The target is a WXG100 family type VII secretion target from Corynebacterium sp. 13CS0277, possibly just one domain of it.

Target sequence: MKLDHSLQITSTTTELHRIAHEIGTQLWCDVKRLQHGRLPEDGDTLNELHAKWQEANAMLRDLGREARADGASVEDISDTIANAPIS

Starting binder, a nanobody numbered sequentially along its chain: QVQLVESGGGLVQAGGSLRLSCAASGFTSGITLIAWYRQAPGKEREWVAAILLFFGIIKYADSVKGRFTISRDNAKNTVYLQMNSLKPEDTAVYYCYVNSSRHYWGQGTQVTVSA

Modelled complex:
Amino acid sequence: MKLDHSLQITSTTTELHRIAHEIGTQLWCDVKRLQHGRLPEDGDTLNELHAKWQEANAMLRDLGREARADGASVEDISDTIANAPIS
Amino acid sequence: QVQLVESGGGLVQAGGSLRLSCAASGFTSGITLIAWYRQAPGKEREWVAAILLFFGIIKYADSVKGRFTISRDNAKNTVYLQMNSLKPEDTAVYYCYVNSSRHYWGQGTQVTVSA
């Protein structure tokens, strides 16, 4: 796989991990609030994070499609995603 | 106009079952969480069960785990609470709650469990 495709897929995958972690943190906080008899925070932050997550997933799909058009195997793309750093 | 309509409450003997429904409509912002709360006379309202809509995470209060099941029909935007092995301590008004850009509450449905 070409270096530019590898770097873009890696960077986008790392951003997806960051967004998913932030969503998970917000959900965990809401669960703790529920367990202690409190209301969750309003949904604006989670809705915003969900939109960003959907956007990053769309970008990763496009990058994968571009890499495949340039000759990358499904296995190379899958391995690049699996090996992306968690930040 | 946001509407939350609960139904399915009633009188039941201990050990019995009831199924509550909550039909939600009129939301313009994304729904992030749907839950059931309950309030017994003279007590503070307490959380019972929730669906956290991102990733479909389901959580229960310790007092109802294994007896109650929350579920959802996405096509009808309806949430259910199946209540089994009911105890007199479960007697309360049950409220549907939706979290979106702000907190929304239904009018409540009475559940009475006789000994």
């Amino acid at each position: 796989m070409k270096l530019d495709h590898s770097l873009q897929i890696t960077s986008t995958t790392t951003e997806l991990h960051r967004i998913a972690h932030e969503i998970g943190t917000q959900l965990w906080c809401d669960v703790k609030r529920l367990q202690h008899g409190r209301l969750p925070e309003d949904g604006d932050t989670l809705n915003e994070l969900h939109a960003k997550w959907q956007e990053a997933n769309a970008m990763l799909r496009d990058l994968g499609r571009e890499a495949r058009a340039d000759g990358a195997s499904v296995e190379d793309i899958s391995d690049t995603i699996a090996n992306a750093p968690i930040s | 106009q946001v509407q939350l309509v609960e139904s399915g409450g009633g009188l039941v003997q201990a050990g019995g079952s009831l199924r509550l429904s909550c039909a939600a409509s009129g939301f313009t912002s994304g729904i992030t969480l749907i839950a059931w709360y309950r309030q017994a006379p003279g007590k503070e309202r307490e959380w019972v069960a929730a669906i956290l809509l991102f990733f479909g995470i389901i959580k229960y209060a310790d007092s109802v785990k294994g007896r109650f099941t929350i579920s959802r029909d996405n096509a009808k935007n309806t949430v259910y609470l199946q209540m089994n092995s009911l105890k007199p301590e479960d007697t309360a008004v049950y409220y549907c709650y939706v979290n979106s850009s702000r907190h929304y509450w239904g009018q409540g449905t009475q559940v009475t469990v006789s000994a």

All structures and binding effects here are predicted by computer, not measured.

The first mutant makes the substitution F54Y in the binder's CDR2, where F54 rests against target H50. The predicted outcome is no real change in binding. Y54 keeps that contact, reaches target L46 and N47, and forms a hydrogen bond with N47. The extra contacts bring no evident benefit, perhaps because a hydroxyl gives up water to bond with a protein. The starting design remains the template, the best design so far, on which each mutant is built.

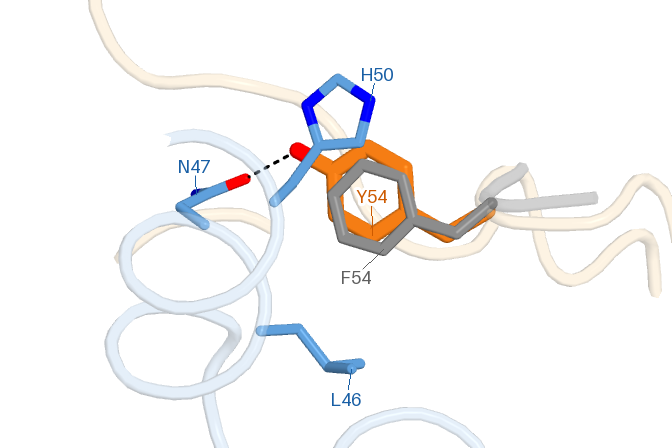
F54Y beside target L46, N47 and H50, with the old side chain in gray, the new one in orange and target residues in blue. Each close-up shows one of several predicted models, with close polar atoms joined by dashes; a bond that most other predictions lack is treated as absent in the text.

The next mutant pairs F54W with Y97D in CDR3. F54 meets target H50, while Y97 lies against L39 and P40 in a target loop. This binder is predicted to underperform the template by a wide margin. The model cannot place it reliably, so there are no new contacts to read. A charged aspartate seems a poor cover for leucine and proline, though the bulkier tryptophan may also contribute.

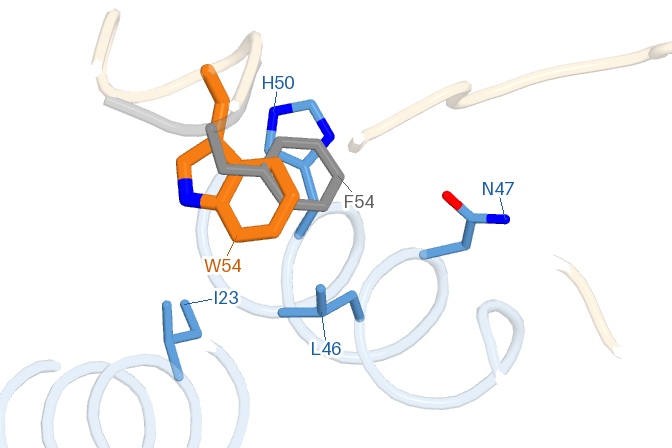
F54W with target I23, L46, N47 and H50.

Now take T32L in CDR1 with K59L in CDR2. T32 touches target G43 and L46, and K59 touches target V31. With these substitutions, the binder appears in the model to bind much less tightly. No trustworthy complex emerges. Leucine might seem a natural partner for these nonpolar neighbors, but its shape may not fit at one or both sites.

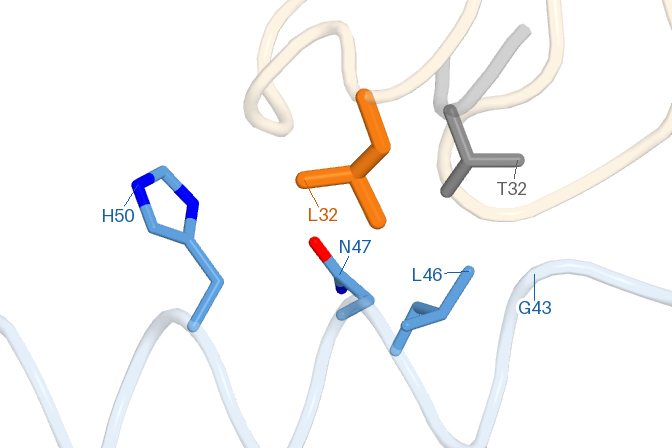
T32L with target G43, L46, N47 and H50.

F55S and S100R alter two different loops. In CDR2, F55 sits against I23 and L27 on a target helix, and in CDR3, S100 makes a backbone-to-backbone hydrogen bond with target G43. The change seems to hurt predicted binding badly, and leaves the binder's position uncertain. Serine probably uncovers a hydrophobic patch, and arginine may crowd the close backbone approach. We cannot separate the two effects.

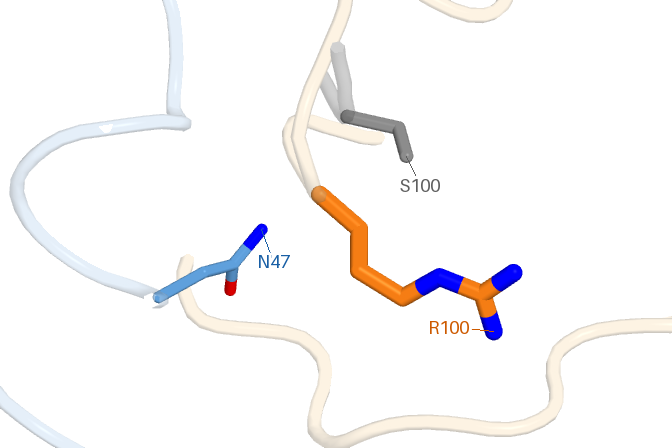
S100R near target N47.

Next, F55W enlarges the ring that meets target I23 and L27, while S101I replaces a CDR3 serine that only grazes target D42 and D44. Per the model, the pair probably lowers affinity sharply. There is no dependable structure to inspect. Isoleucine could be unwelcome beside two aspartates, which prefer water or polar partners, and this mutant does not tell us what W55 does by itself.

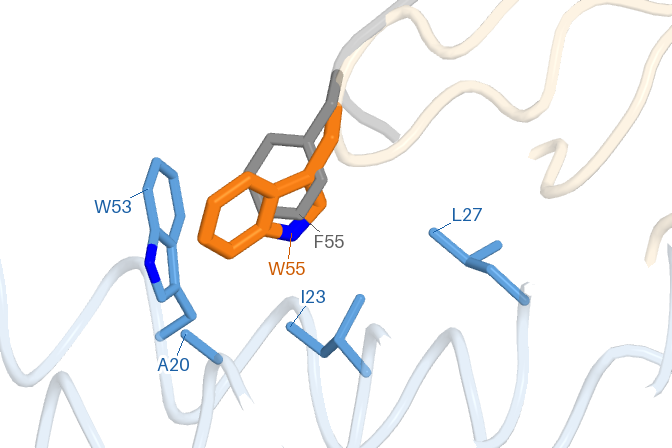
F55W with target A20, I23, L27 and W53.

A50Y and I57W put large aromatics in CDR2, where A50 just brushes target L34 and I57 just brushes target L27. The predicted outcome is a large loss of binding, with no convincing bound arrangement. A light contact need not mean spare room: tyrosine may be too large for the alanine's place, although either substitution could be responsible.

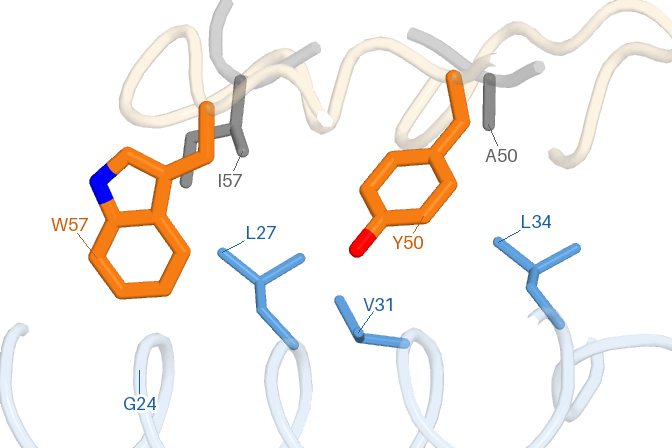
A50Y and I57W with target G24, L27, V31 and L34.

Consider F54I with N99L. F54 contacts target H50. N99, in CDR3, lies against target P40 and D42 and forms a hydrogen bond with the backbone of E41. This binder is predicted to fall far short of the template, and the model settles on no clear complex. Leucine's side chain cannot supply the asparagine's hydrogen bond, which is one possible cost, but position 54 has changed too.

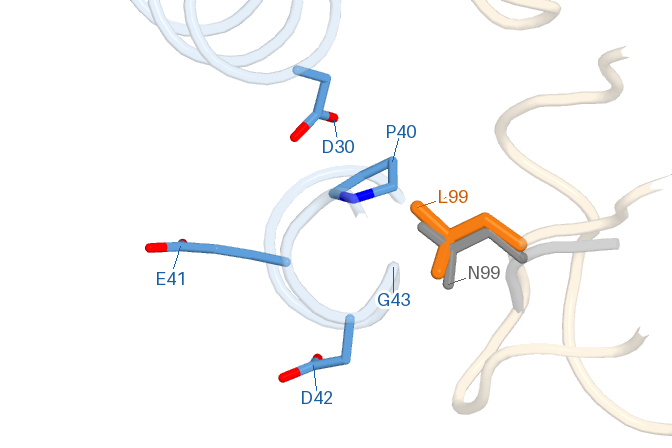
N99L with target D30, P40, E41, D42 and G43.

L52F and F55W both enlarge CDR2 side chains. L52 touches target L27 and V31, and F55 touches target I23 and L27. With this pair, the binder appears in the model to bind more tightly. F52 keeps both of the leucine's partners and adds target D30 and L46, while W55 meets I23, L46 and H50. Elsewhere, binder N99 trades its contact with target P40 for a hydrogen bond to the G43 backbone. The larger rings probably bury more of the hydrophobic helical surface, though neither can be credited alone. This mutant becomes the template. W55 is evidently acceptable in this setting, which casts suspicion on S101I in the earlier pair.

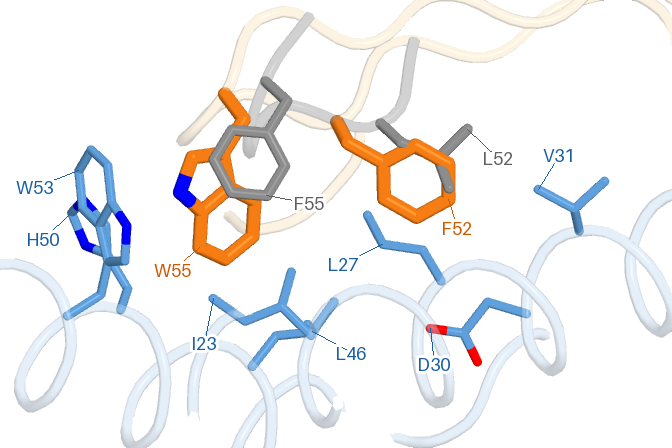
L52F and F55W with target I23, L27, D30, V31, L46, H50 and W53.

N99I and S100A change adjacent CDR3 residues. N99 now bonds to the backbone of target E41 and G43 and touches D42, while S100 has its backbone bond to G43. The change seems to hurt predicted binding greatly. I99 rests on target P40 and D42 without the asparagine's hydrogen bonds, and A100 keeps the backbone bond. Binder H103 moves from target L39 to D42, L33 leaves P40, and Y37 loses a bond to the R38 backbone. The loss could come from these rearrangements, the missing asparagine bonds or the missing serine hydroxyl.

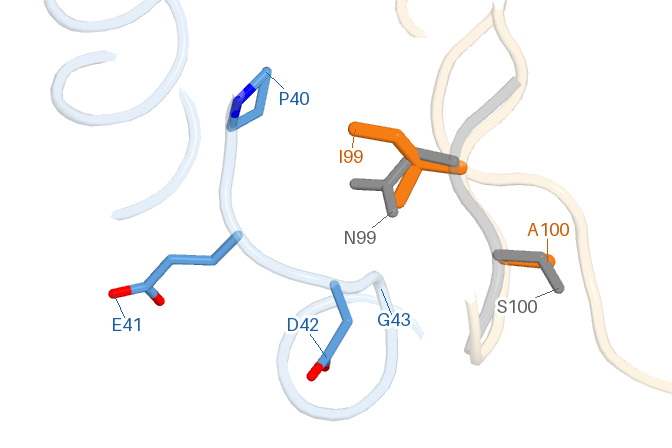
N99I and S100A with target P40, E41, D42 and G43.

The next mutant combines L33Y in CDR1 with F54H. L33 contacts target P40, and in this template F54 contacts target N47 and H50. Per the model, the pair probably reduces affinity a great deal. The binder cannot be positioned with confidence. Tyrosine may crowd the proline, or histidine may be too polar a replacement for phenylalanine.

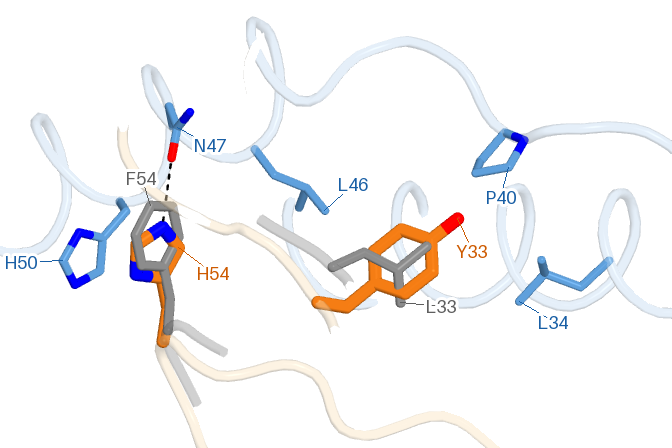
F54H and L33Y with target L34, P40, L46, N47 and H50.

G30Q and S101Y add bulk to CDR1 and CDR3. G30 uses its backbone to form a hydrogen bond with target N47, and S101 lies at the fringe of target D42 and D44. The predicted outcome is a steep loss of binding, without a reliable complex. Glycine may permit a loop shape that glutamine disfavors, or a large residue at 101 may sit badly beside the aspartates.

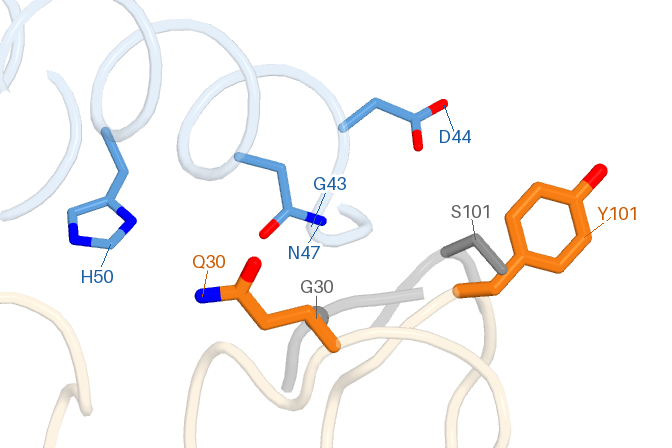
S101Y and G30Q with target G43, D44, N47 and H50.

N99M alone replaces the asparagine that bonds to the backbone of target E41 and G43 and touches D42. The binder with N99M is predicted to underperform the template severely. M99 lies against target P40, D42 and G43 but makes neither hydrogen bond. In this template, a long, flexible side chain apparently does not compensate for what asparagine provides.

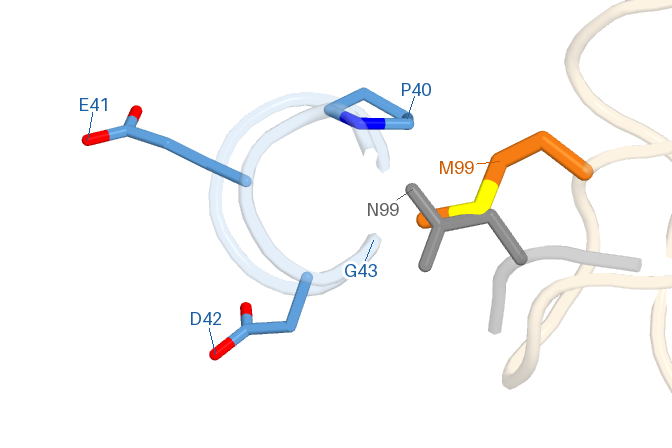
N99M with target P40, E41, D42 and G43.

I57V trims a carbon from a binder residue that only skims target L27. With I57V, the binder appears in the model to bind about as tightly. V57 skims L27 too, so the removed carbon probably contributes little. The template keeps I57.

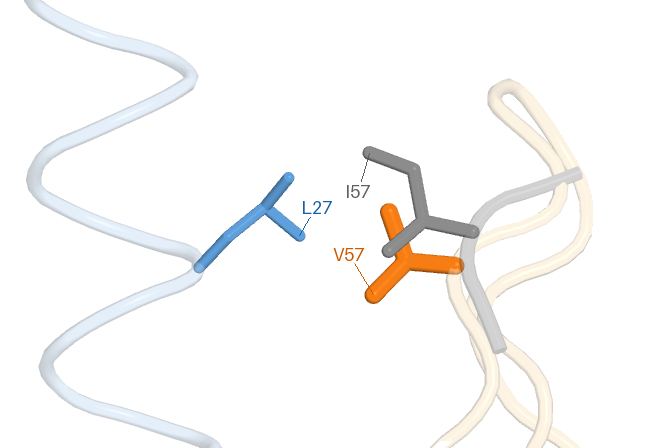
I57V beside target L27.

F52V and S100G shrink two side chains. F52 spans target L27, D30, V31 and L46, and S100 bonds through its backbone to target G43. The change seems to hurt predicted binding considerably, and no credible complex results. Valine probably leaves much of the ring's space empty, while glycine may loosen CDR3. Either could account for the loss.

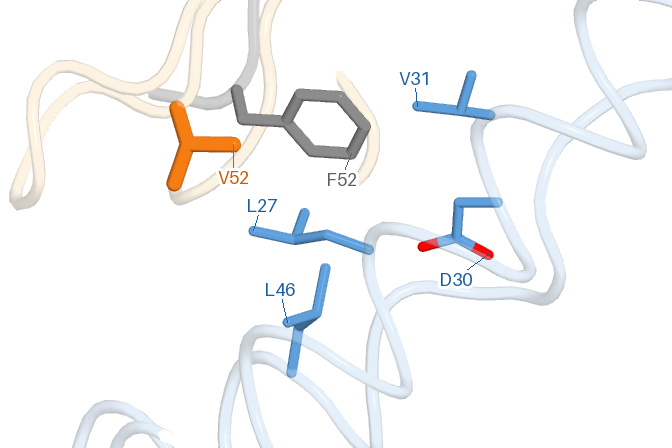
F52V with target L27, D30, V31 and L46.

Now F54I is tested alone, replacing the ring that touches target N47 and H50. Per the model, it probably boosts affinity. I54 contacts target L46 and H50. Its neighbors adjust: binder F52 gains target L34, W55 gains A20, and both lose L46, while binder Y37 loses its bond to the target R38 backbone. A compact, branched side chain may let CDR2 settle better against the helices, and this mutant becomes the template. Its earlier poor showing may therefore reflect N99L, or the absence of F52 and W55.

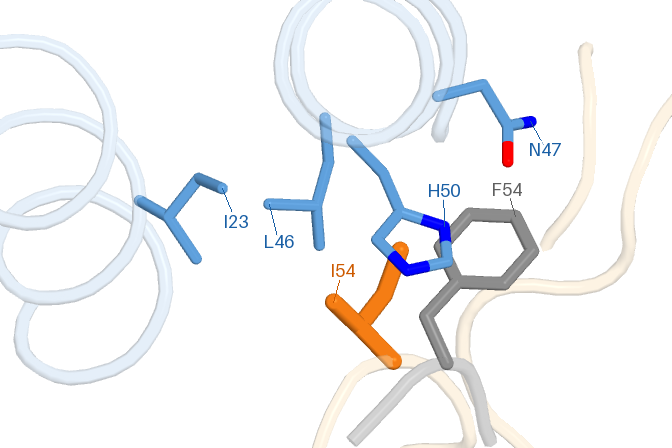
F54I with target I23, L46, N47 and H50.

A50R and I57K introduce positive charges where the binder lightly touches target L34 and L27, respectively. The predicted outcome is a major loss of binding. The model finds no secure placement. Long, charged side chains are probably costly to bury against leucines, though we cannot say which matters more.

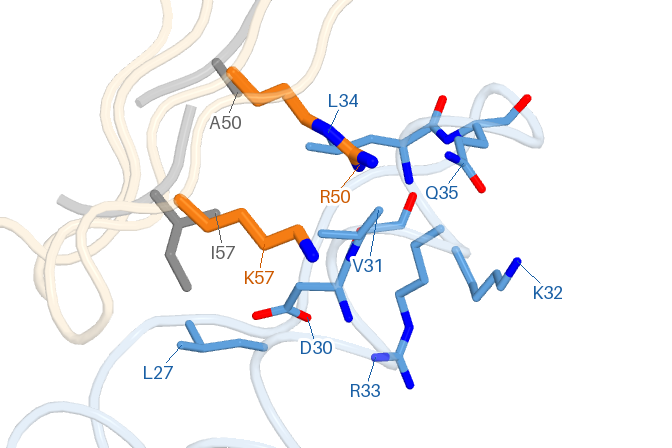
A50R and I57K, laid onto the template's pose, with target L27, D30, V31, K32, R33, L34 and Q35.

S100L alone changes the residue whose backbone bonds to target G43. The binder with S100L is predicted to trail the template by a long way. The backbone bond survives, and binder T32 shifts from target G43 to N47. These contacts do not explain so large a loss. Since mutants with arginine, alanine or glycine here also fare poorly, albeit with second substitutions, serine's small polar side chain may help shape the loop.

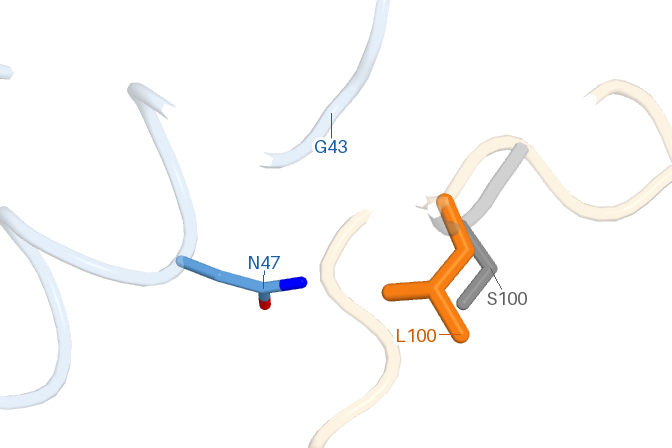
S100L with target G43 and N47.

G30R comes paired with W55F. G30 has its backbone bond to target N47, and W55 now covers target A20, I23, L27 and W53. With these substitutions, the binder appears in the model to bind less tightly. R30 keeps the backbone bond, leans on N47 and adds a hydrogen bond to target H50, whereas F55 retains only I23 and W53. The lost hydrophobic coverage plausibly outweighs the new polar contact, though arginine may carry its own cost.

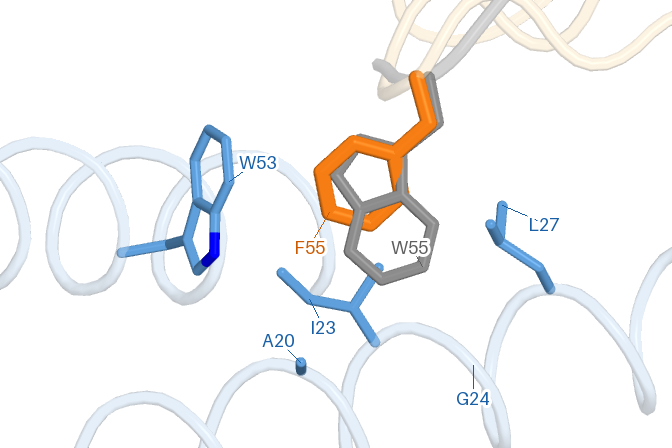
W55F with target A20, I23, G24, L27 and W53.

Take I57W together with N99I. I57 makes only slight contact with target L27, while N99 in this template bonds to the target E41 backbone and touches D42. The change seems to help predicted binding, and both substitutions are carried forward. W57 lies against target L27 and V31, and I99 against P40 and D42. Binder W55 gains target G24, H103 moves from L39 to D42, and L33 leaves P40. The added aromatic coverage may outweigh the lost hydrogen bond, or isoleucine may suit this template, but neither is tested alone. Each has appeared in a much weaker mutant, so its partner there, A50Y or S100A, or the different template probably matters.

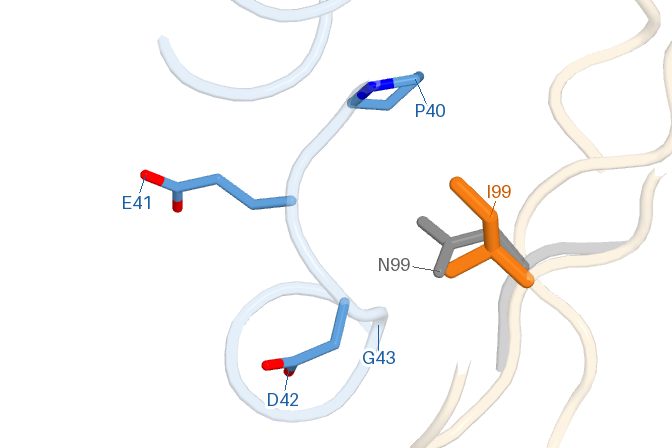
N99I with target P40, E41, D42 and G43.

This last mutant is the best design overall, carrying L52F, F54I, F55W, I57W and N99I. It is predicted to bind far better than the starting design, although the modelled interface is only moderately certain.

Final sequence: QVQLVESGGGLVQAGGSLRLSCAASGFTSGITLIAWYRQAPGKEREWVAAIFLIWGWIKYADSVKGRFTISRDNAKNTVYLQMNSLKPEDTAVYYCYVISSRHYWGQGTQVTVSA

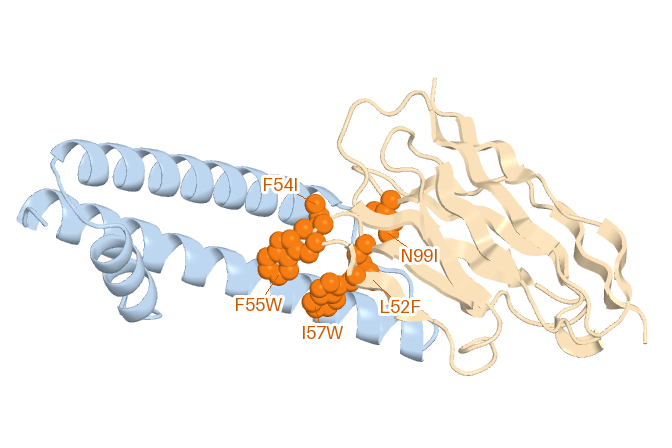
The whole final complex, with the target in pale blue, the binder in pale orange and the side chains that differ from the start as orange spheres.

The predictions favor broad hydrophobic coverage of the target helix from A20 to L34. Binder F52, W55 and W57 supply it with large aromatic rings, all meeting target L27, and a compact isoleucine at 54 sits against target H50. Binder W47 and K59 extend the contact along the same helix.

At the target's loop, the favored design keeps binder Y37, Y97 and W105 against L39. Position 99 depends on context: isoleucine is accepted alongside W57, whereas methionine alone fares badly in an earlier template. Serine is preferred at binder 100, bonding through its backbone to target G43, with T32 against G43 and L46, and G30 bonding to N47.

The predictions discourage replacing S100 and, less certainly because the evidence comes from paired substitutions, shrinking binder 52 or 55, enlarging 50 or 101, and placing charges at 50, 57 or 97. An extra hydrogen bond is not enough to improve predicted binding, and a substitution is best judged together with the residues around it.